# Minibinder variants against the UPF0235 protein Amuc_1458

The target was the UPF0235 protein Amuc_1458 from Verrucomicrobiales.

Target sequence: MKLALKVIPNAKKSEAVGWEEDPRAGRALKLRIAAPPVEGKANKAVVLFLSAWLDIPRSSISFLRGESSRLKVVELPDGCEGKLARLLSAEDVSGA

Starting binder sequence: SEEESDAVMDLMEKIYDYLEKKGERLSPEQVISTAGRYVSKFLGISVEEAERMVREVIEEKYKGPLTLMDLFEVLMALLSELEEYLRENQ

In silico complex, binder last:
């Protein structure tokens, strides 16, 4: 699947904030990333974050496009749609 | 420098890959020992000093087994500490 991301670097803590409307991508997942606003480092930190957060291999994540520093597109394994939906819903409900 | 900063990020990726292979539930001591060895080699400092840097990042926030998300957060904090160390020693 393709996932559009809106990346905010220089965060104190990395987190998935939620969906935002985007005229080009339809919607994008807003991420705060604890990495400098240097394109190569931010991109590498995004890939590591997604690997850990979605519990998928780092090698299964492809970085497709980042024409602007804030809007990026990655390719994920099929089936990640369900993981994303559960994680974003469960963020308000700490483990029970 | 940019070269040093890129190398620090590559170091974090190497540590992550190594520990991911060990399993999902990592002890703080596993993380300290492994990351300490990598940092020691990278900076040319003693293992004891490198482990102290990693321990300081972990002991305030993580007291039990670490998930991969916990490991990611530790490594991003460690990246910041290493970048500061390199700036102070130039």
């Amino acid at each position: 699947m393709k996932l559009a991301l809106k990346v905010i670097p220089n965060a104190k803590k990395s987190e998935a904030v939620g969906w935002e409307e985007d005229p080009r991508a339809g919607r994008a997942l807003k991420l705060r990333i604890a990495a400098p606003p240097v394109e190569g480092k931010a991109n590498k930190a995004v890939v590591l974050f997604l690997s850990a957060w979605l519990d998928i291999p780092r090698s299964s994540i492809s970085f497709l496009r980042g024409e602007s520093s804030r809007l990026k597109v990655v390719e994920l394994p099929d089936g990640c749609e369900g993981k994303l939906a559960r994680l974003l819903s469960a963020e308000d409900v700490s483990g029970a | 420098s940019e070269e040093e900063s890129d190398a620090v990020m590559d170091l974090m990726e190497k540590i992550y890959d190594y520990l991911e292979k060990k399993g999902e539930r990592l002890s703080p001591e596993q993380v300290i020992s492994t990351a300490g060895r990598y940092v020691s080699k990278f900076l040319g400092i003693s293992v004891e000093e490198a482990e102290r840097m990693v321990r300081e990042v972990i002991e305030e926030k993580y007291k039990g087994p670490l998930t991969l998300m916990d490991l990611f957060e530790v490594l991003m904090a460690l990246l910041s500490e290493l970048e500061e160390y390199l700036r102070e020693n130039q």

All structures were computed, and every statement about binding is a prediction from the score of a modeled interface, not a measurement.

## The contacts around target K41, K44 and R58

Round 1 changed the binder from E to D at position 13 and from E to R at position 83. Predicted binding was greatly reduced. Binder E13 had lain against target K44 and L48 and formed a salt bridge with R58, while binder E83 had paired with target K41. The variant could not be placed reliably on the target, perhaps because aspartate has less reach and arginine would repel the lysine.

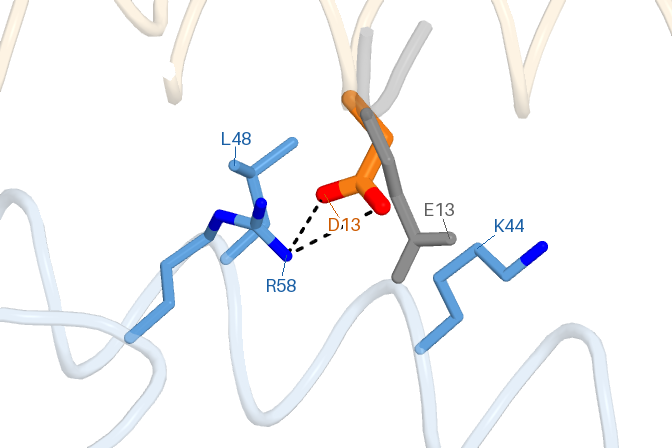
E to D at binder position 13 near target K44, L48 and R58, with the old side chain gray, the new one orange and target residues blue. Here and below, any dashes link polar atoms that lie close in one sampled model; the text goes by what most predictions agree on, which may be fewer bonds.

Round 2 introduced Q to K at position 30 and L to S at position 79, and the design ranked higher. Position 30 made no lasting target contact in either form. Binder S79, unlike the leucine, hydrogen-bonded to target K41, although binder S5 lost its bond to that lysine. Binder D6 also gained a salt bridge to target K44, and binder M9 and M76 gained contacts with target K41 and A45, respectively. This became the current lead.

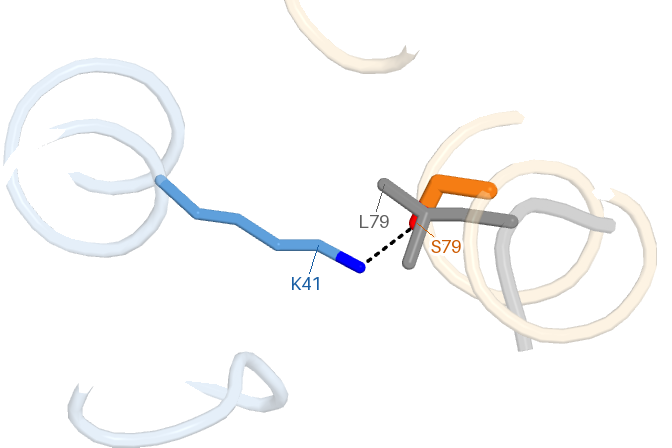
L to S at binder position 79, beside target K41.

In round 3, M to Y at position 9 and S to D at position 79 had a strongly negative predicted effect. Binder M9 had rested against target K41 and K44, and binder S79 had bonded to target K41. No dependable complex emerged; a rigid ring may fit between the lysines less easily than methionine.

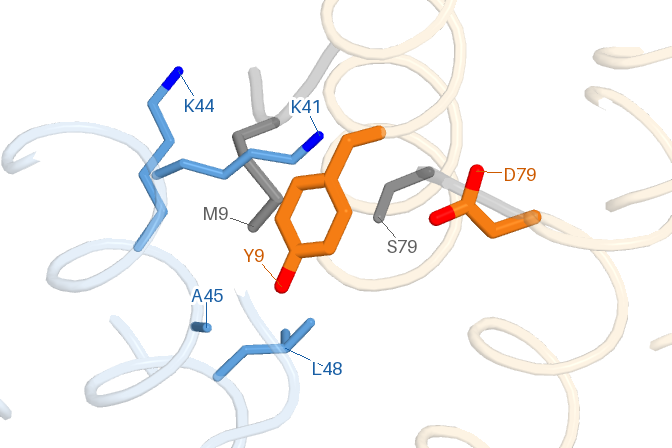
M to Y at binder position 9 and S to D at 79, with target K41, K44, A45 and L48.

## The hydrophobic face and the adjoining target loop

Round 4 combined M to V at position 69 with E to N at position 73 and ranked far lower. Binder M69 had covered target F49, A52 and W53, whereas binder E73 only grazed target K13 and S14. The new binding geometry was uncertain, but a short, branched valine plausibly covers less of this hydrophobic patch.

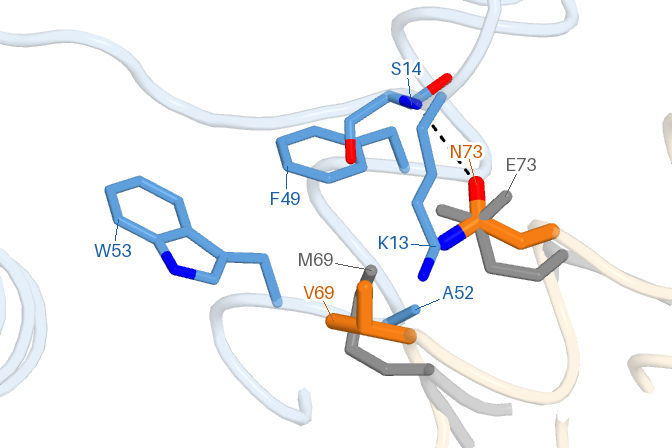
M to V at binder position 69 and E to N at 73, with target K13, S14, F49, A52 and W53.

Round 5 changed E to R at both positions 73 and 83. Predicted affinity was much lower. The glutamates had sat near target K13 and K41, respectively, the latter in a salt bridge. Placing positive charges beside these lysines could explain why no convincing complex was obtained.

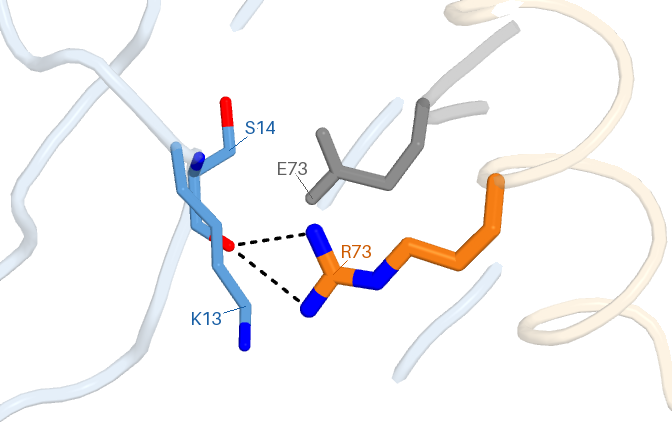
E to R at binder position 73, near target K13 and S14.

With D to V at position 10 and E to Y at position 73, round 6 was far inferior by the score. Valine cannot reproduce the salt bridge from binder D10 to target K44, and tyrosine removed a negative charge near target K13. The model gave no trustworthy placement, and either loss could have mattered.

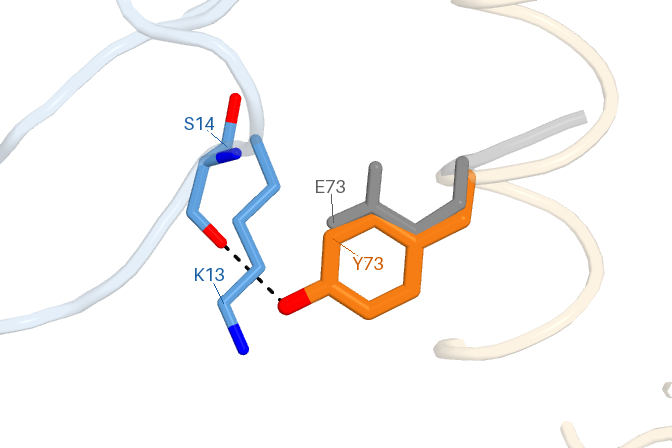
E to Y at binder position 73, near target K13 and S14.

Round 7 paired E to D at position 13 with L to I at position 68, and predicted binding was sharply reduced. Binder E13 had bridged to target R58, and binder L68 had touched target A52. The new contacts could not be assigned. Both mutations look conservative, but they alter reach or branching and introduce residues less favorable to a helix.

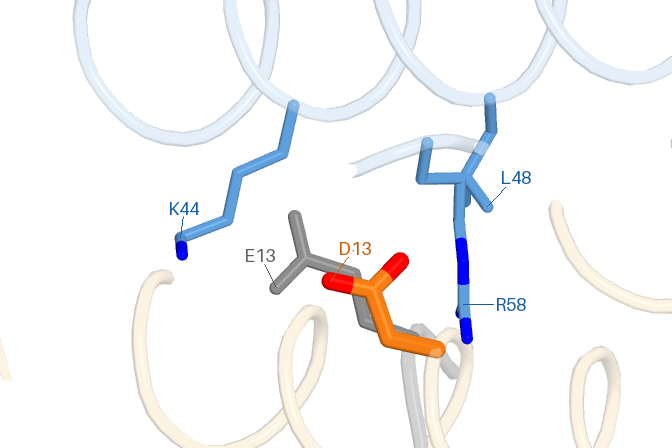
E to D at binder position 13, with target K44, L48 and R58.

Round 8 tested Y to H at position 16 and E to Q at position 83. It ranked far below the current lead. Binder Y16 had lain across target L48, S51 and A52, hydrogen-bonding to S51 and the A52 backbone. Histidine offers less surface, and glutamine cannot form a salt bridge with target K41, which may explain why the binder found no well-defined position.

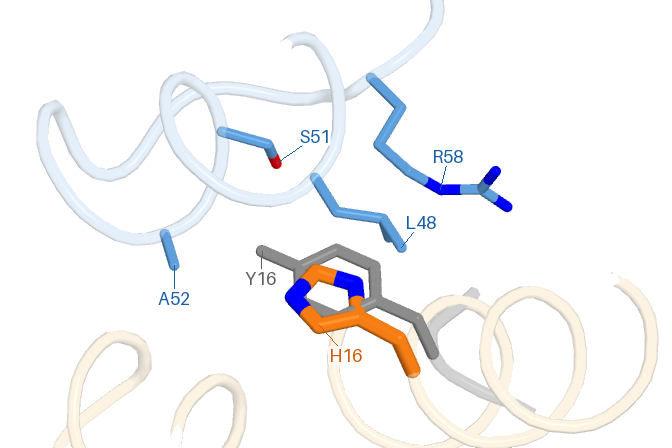
Y to H at binder position 16, with target L48, S51, A52 and R58.

For F to V at position 72 and E to V at position 73, in round 9, predicted affinity was much lower. The ring of binder F72 had contacted target S14, L48 and F49. The resulting model was unreliable; valine would probably underfill that space, and adjacent valines could also weaken the binder's fourth helix.

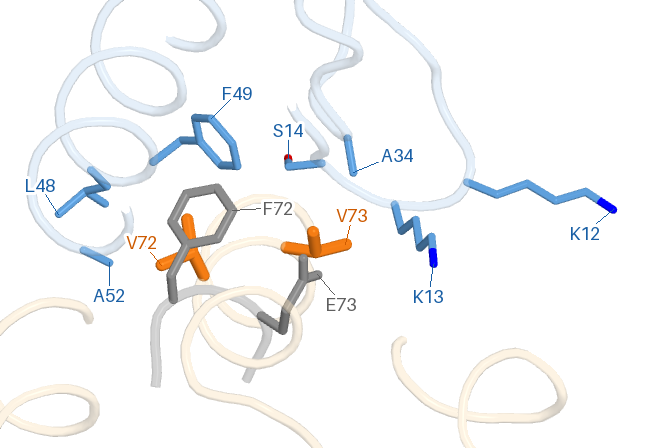
F to V at binder position 72 and E to V at 73, with target residues including K13, S14, L48 and F49.

## The target helix and its D55 edge

Round 10 made the mutations E to A at position 13 and E to R at position 24. Predicted binding improved. Binder A13 still touched target R58 but gave up the salt bridge and the contact with target K44. Binder R24 formed a salt bridge with target D55, where the glutamate had made no stable contact. The new charge pair probably outweighed the loss, and both mutations entered the current lead.

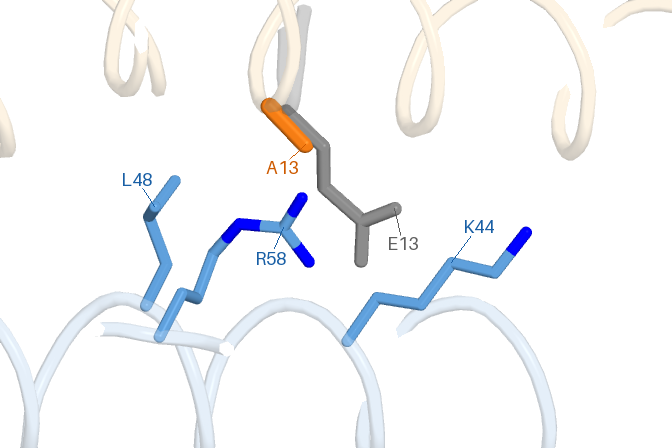
E to A at binder position 13, with target K44, L48 and R58.

Round 11, with M to Q at position 9 and A to Y at position 13, was far inferior by the score. Binder Q9 lost methionine's contacts with target K41, K44 and A45, while binder Y13 met target K44 and L48 instead of R58. The binder shifted: its D6 switched from target K44 to K41, and its E83 lost a salt bridge. New contacts with target P57 and R58 apparently did not compensate.

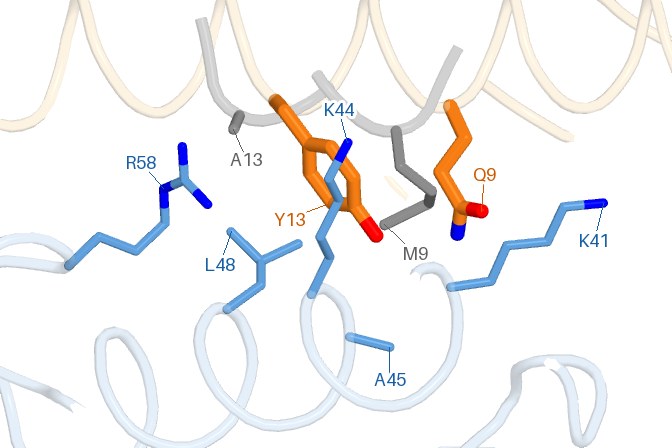
A to Y at binder position 13 and M to Q at 9, with target K41, K44, A45, L48 and R58.

In round 12, L to Y at position 68 accompanied E to R at position 73. The predicted effect was strongly negative. Binder Y68 touched only target A52, as leucine had. Binder R73 brought a positive charge close to target K13, a likely source of repulsion, and binder R24 no longer lay closely against target D55.

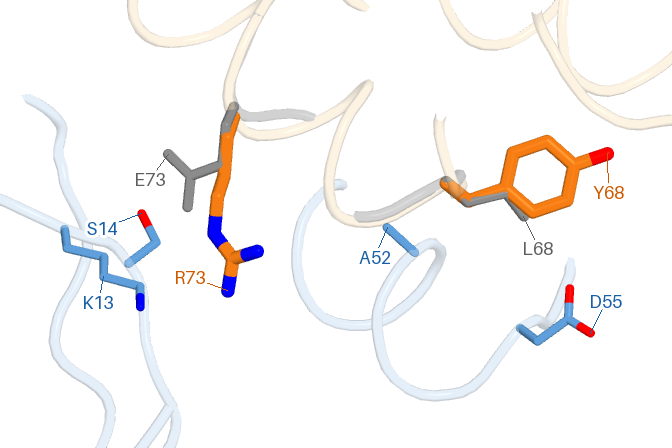
L to Y at binder position 68 and E to R at 73, with target K13, S14, A52 and D55.

Y to L at position 16 and R to Y at position 24 greatly reduced predicted binding in round 13. Binder L16 kept contact with target L48 but, lacking a polar group, lost the hydrogen bonds to target S51 and A52. Binder Y24 no longer engaged target D55. The two losses could not be separated.

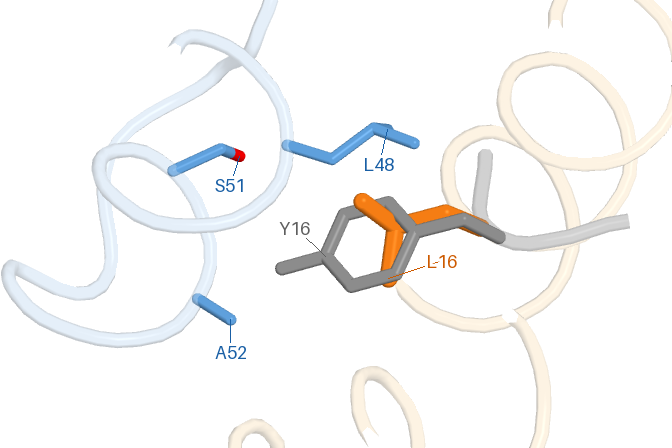
Y to L at binder position 16, with target L48, S51 and A52.

Round 14 introduced I to M at position 58 and M to P at position 69, and ranked lower. Binder position 58 made no persistent target contact before or after. Binder P69 retained target A52 but lost F49 and W53, the likelier cause of the decline, although binder E73 gained contact with target K13.

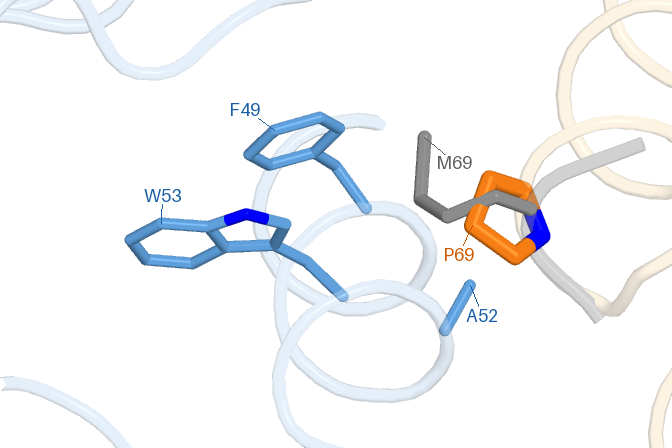
M to P at binder position 69, with target F49, A52 and W53.

Round 15 tested R to K at position 24 with E to L at position 73. Predicted affinity was much lower. Binder K24 preserved the salt bridge to target D55, binder L73 merely brushed target S14, and binder Y16 lost its hydrogen bond to target S51. These modest changes did not fully explain the drop, though removing the acid near target K13 may have contributed.

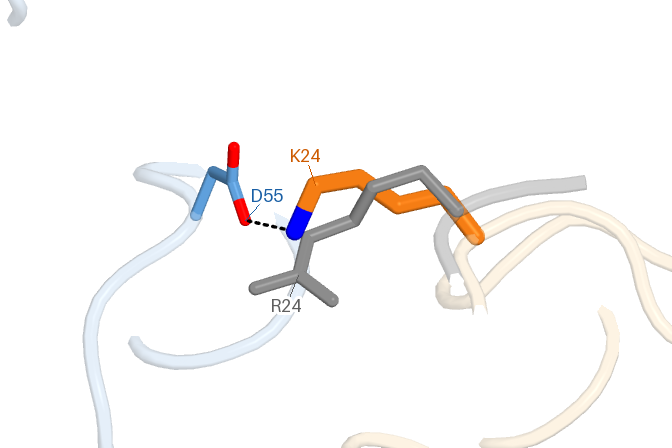
R to K at binder position 24, beside target D55.

## The binder's first helix and the surface around target R58

Round 16 changed A to E at position 13 and E to F at position 20, giving a design that was superior by the score. Binder E13 regained its salt bridge to target R58 and contacts with K44 and L48. Binder F20 replaced an acid close to target D55 with a ring lying against target D55, I56 and P57. Either mutation could have helped. Elsewhere, binder L68 reached target D55 and binder M9 lost target A45. This became the current lead.

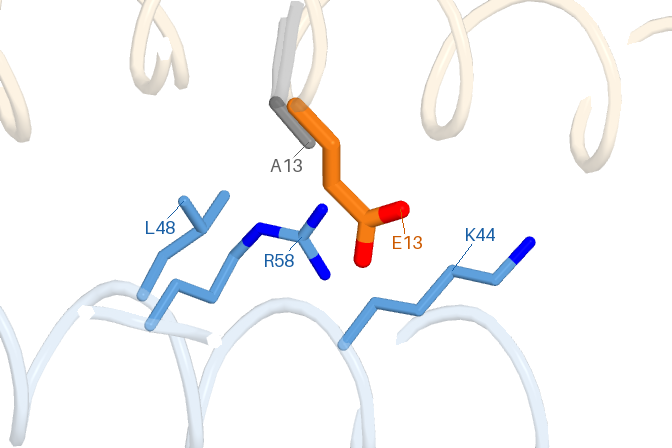
A to E at binder position 13, with target K44, L48 and R58.

After Y to W at position 16 and M to Y at position 69, in round 17, predicted binding was essentially unchanged. Binder W16 kept tyrosine's packing and its bond to target S51, added R58 contact and lost the A52 backbone bond. Binder Y69 retained target F49 and traded A52 and W53 for a hydrogen bond to the S14 backbone. Gains and losses may have balanced, and the current lead was kept.

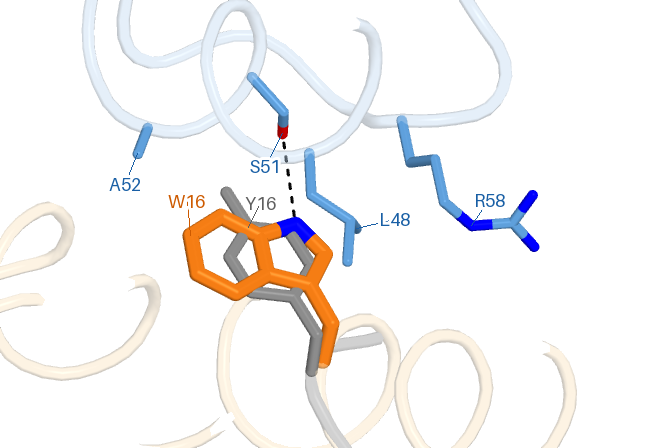
Y to W at binder position 16, with target L48, S51, A52 and R58.

Round 18 combined Y to H at position 16 with D to W at position 17 and ranked far lower. It shrank the ring facing target L48, S51 and A52 and removed an acid that had paired with target R58. No credible bound structure was available to show which mattered more.

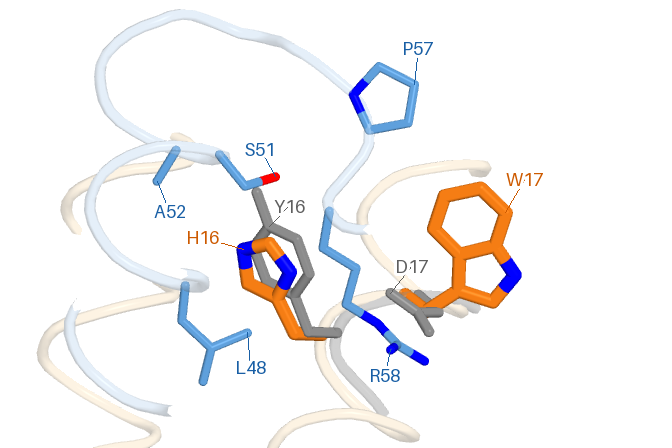
Y to H at binder position 16 and D to W at 17, with target L48, S51, A52, P57 and R58.

In round 19, D to N at position 10 and E to M at position 13 had a roughly neutral predicted effect. Binder N10 held target K44 through a hydrogen bond instead of a salt bridge. Binder M13 still spanned target K44, L48 and R58, suggesting that reach can serve here without charge. Neither mutation was carried forward.

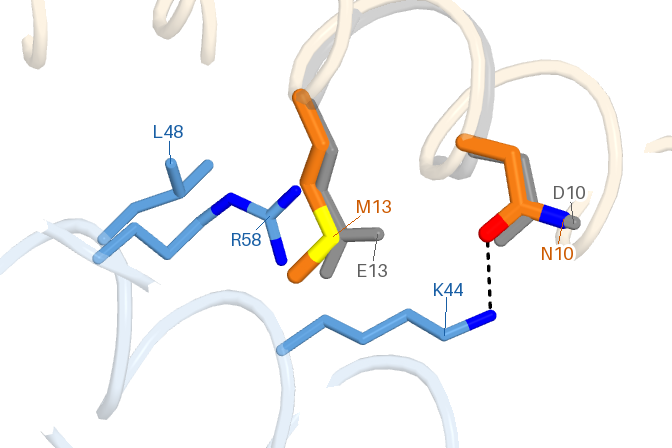
E to M at binder position 13 and D to N at 10, with target K44, L48 and R58.

## The interface as a whole

The best design came from round 16 and ranked far above the start. It differed by E to F at position 20, E to R at position 24, Q to K at position 30 and L to S at position 79.

Final binder sequence: SEEESDAVMDLMEKIYDYLFKKGRRLSPEKVISTAGRYVSKFLGISVEEAERMVREVIEEKYKGPLTLMDLFEVLMALSSELEEYLRENQ

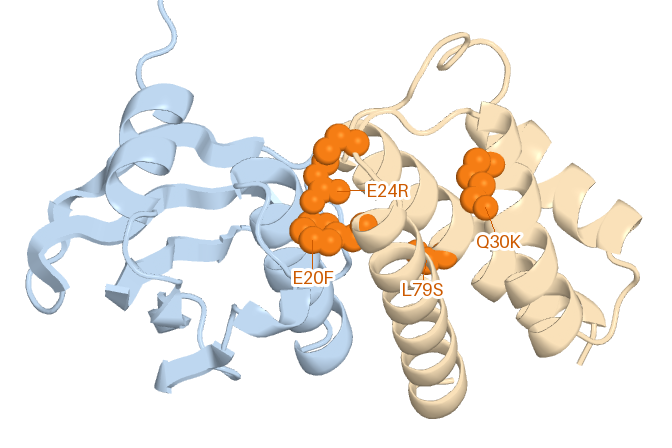
The final complex, with the target pale blue, the binder pale orange and side chains that differ from the start as orange spheres.

The predictions favor a binder that covers target L48, F49, A52 and W53 with large side chains: a hydrogen-bonding aromatic such as Y or W at binder position 16, M or possibly Y at 69, and F at 72, supported by binder M9, L68 and M76. Around this center they favor complementary charges, with binder D6 and D10 facing target K44, binder E83 facing target K41, binder E13 and D17 facing target R58, and binder R24 facing target D55. Binder N10 and M13 were tolerated together, and binder F20 appeared to suit the target loop from D55 to P57.

The predictions disfavor smaller side chains at binder positions 16, 69 and 72, D at 13, Y or Q at 9, and positive charges beside the target's lysines. They also favor keeping binder E73, since every variant replacing it ranked far lower despite its marginal contacts. Because all mutations were made in pairs, these preferences at individual positions remain inferences.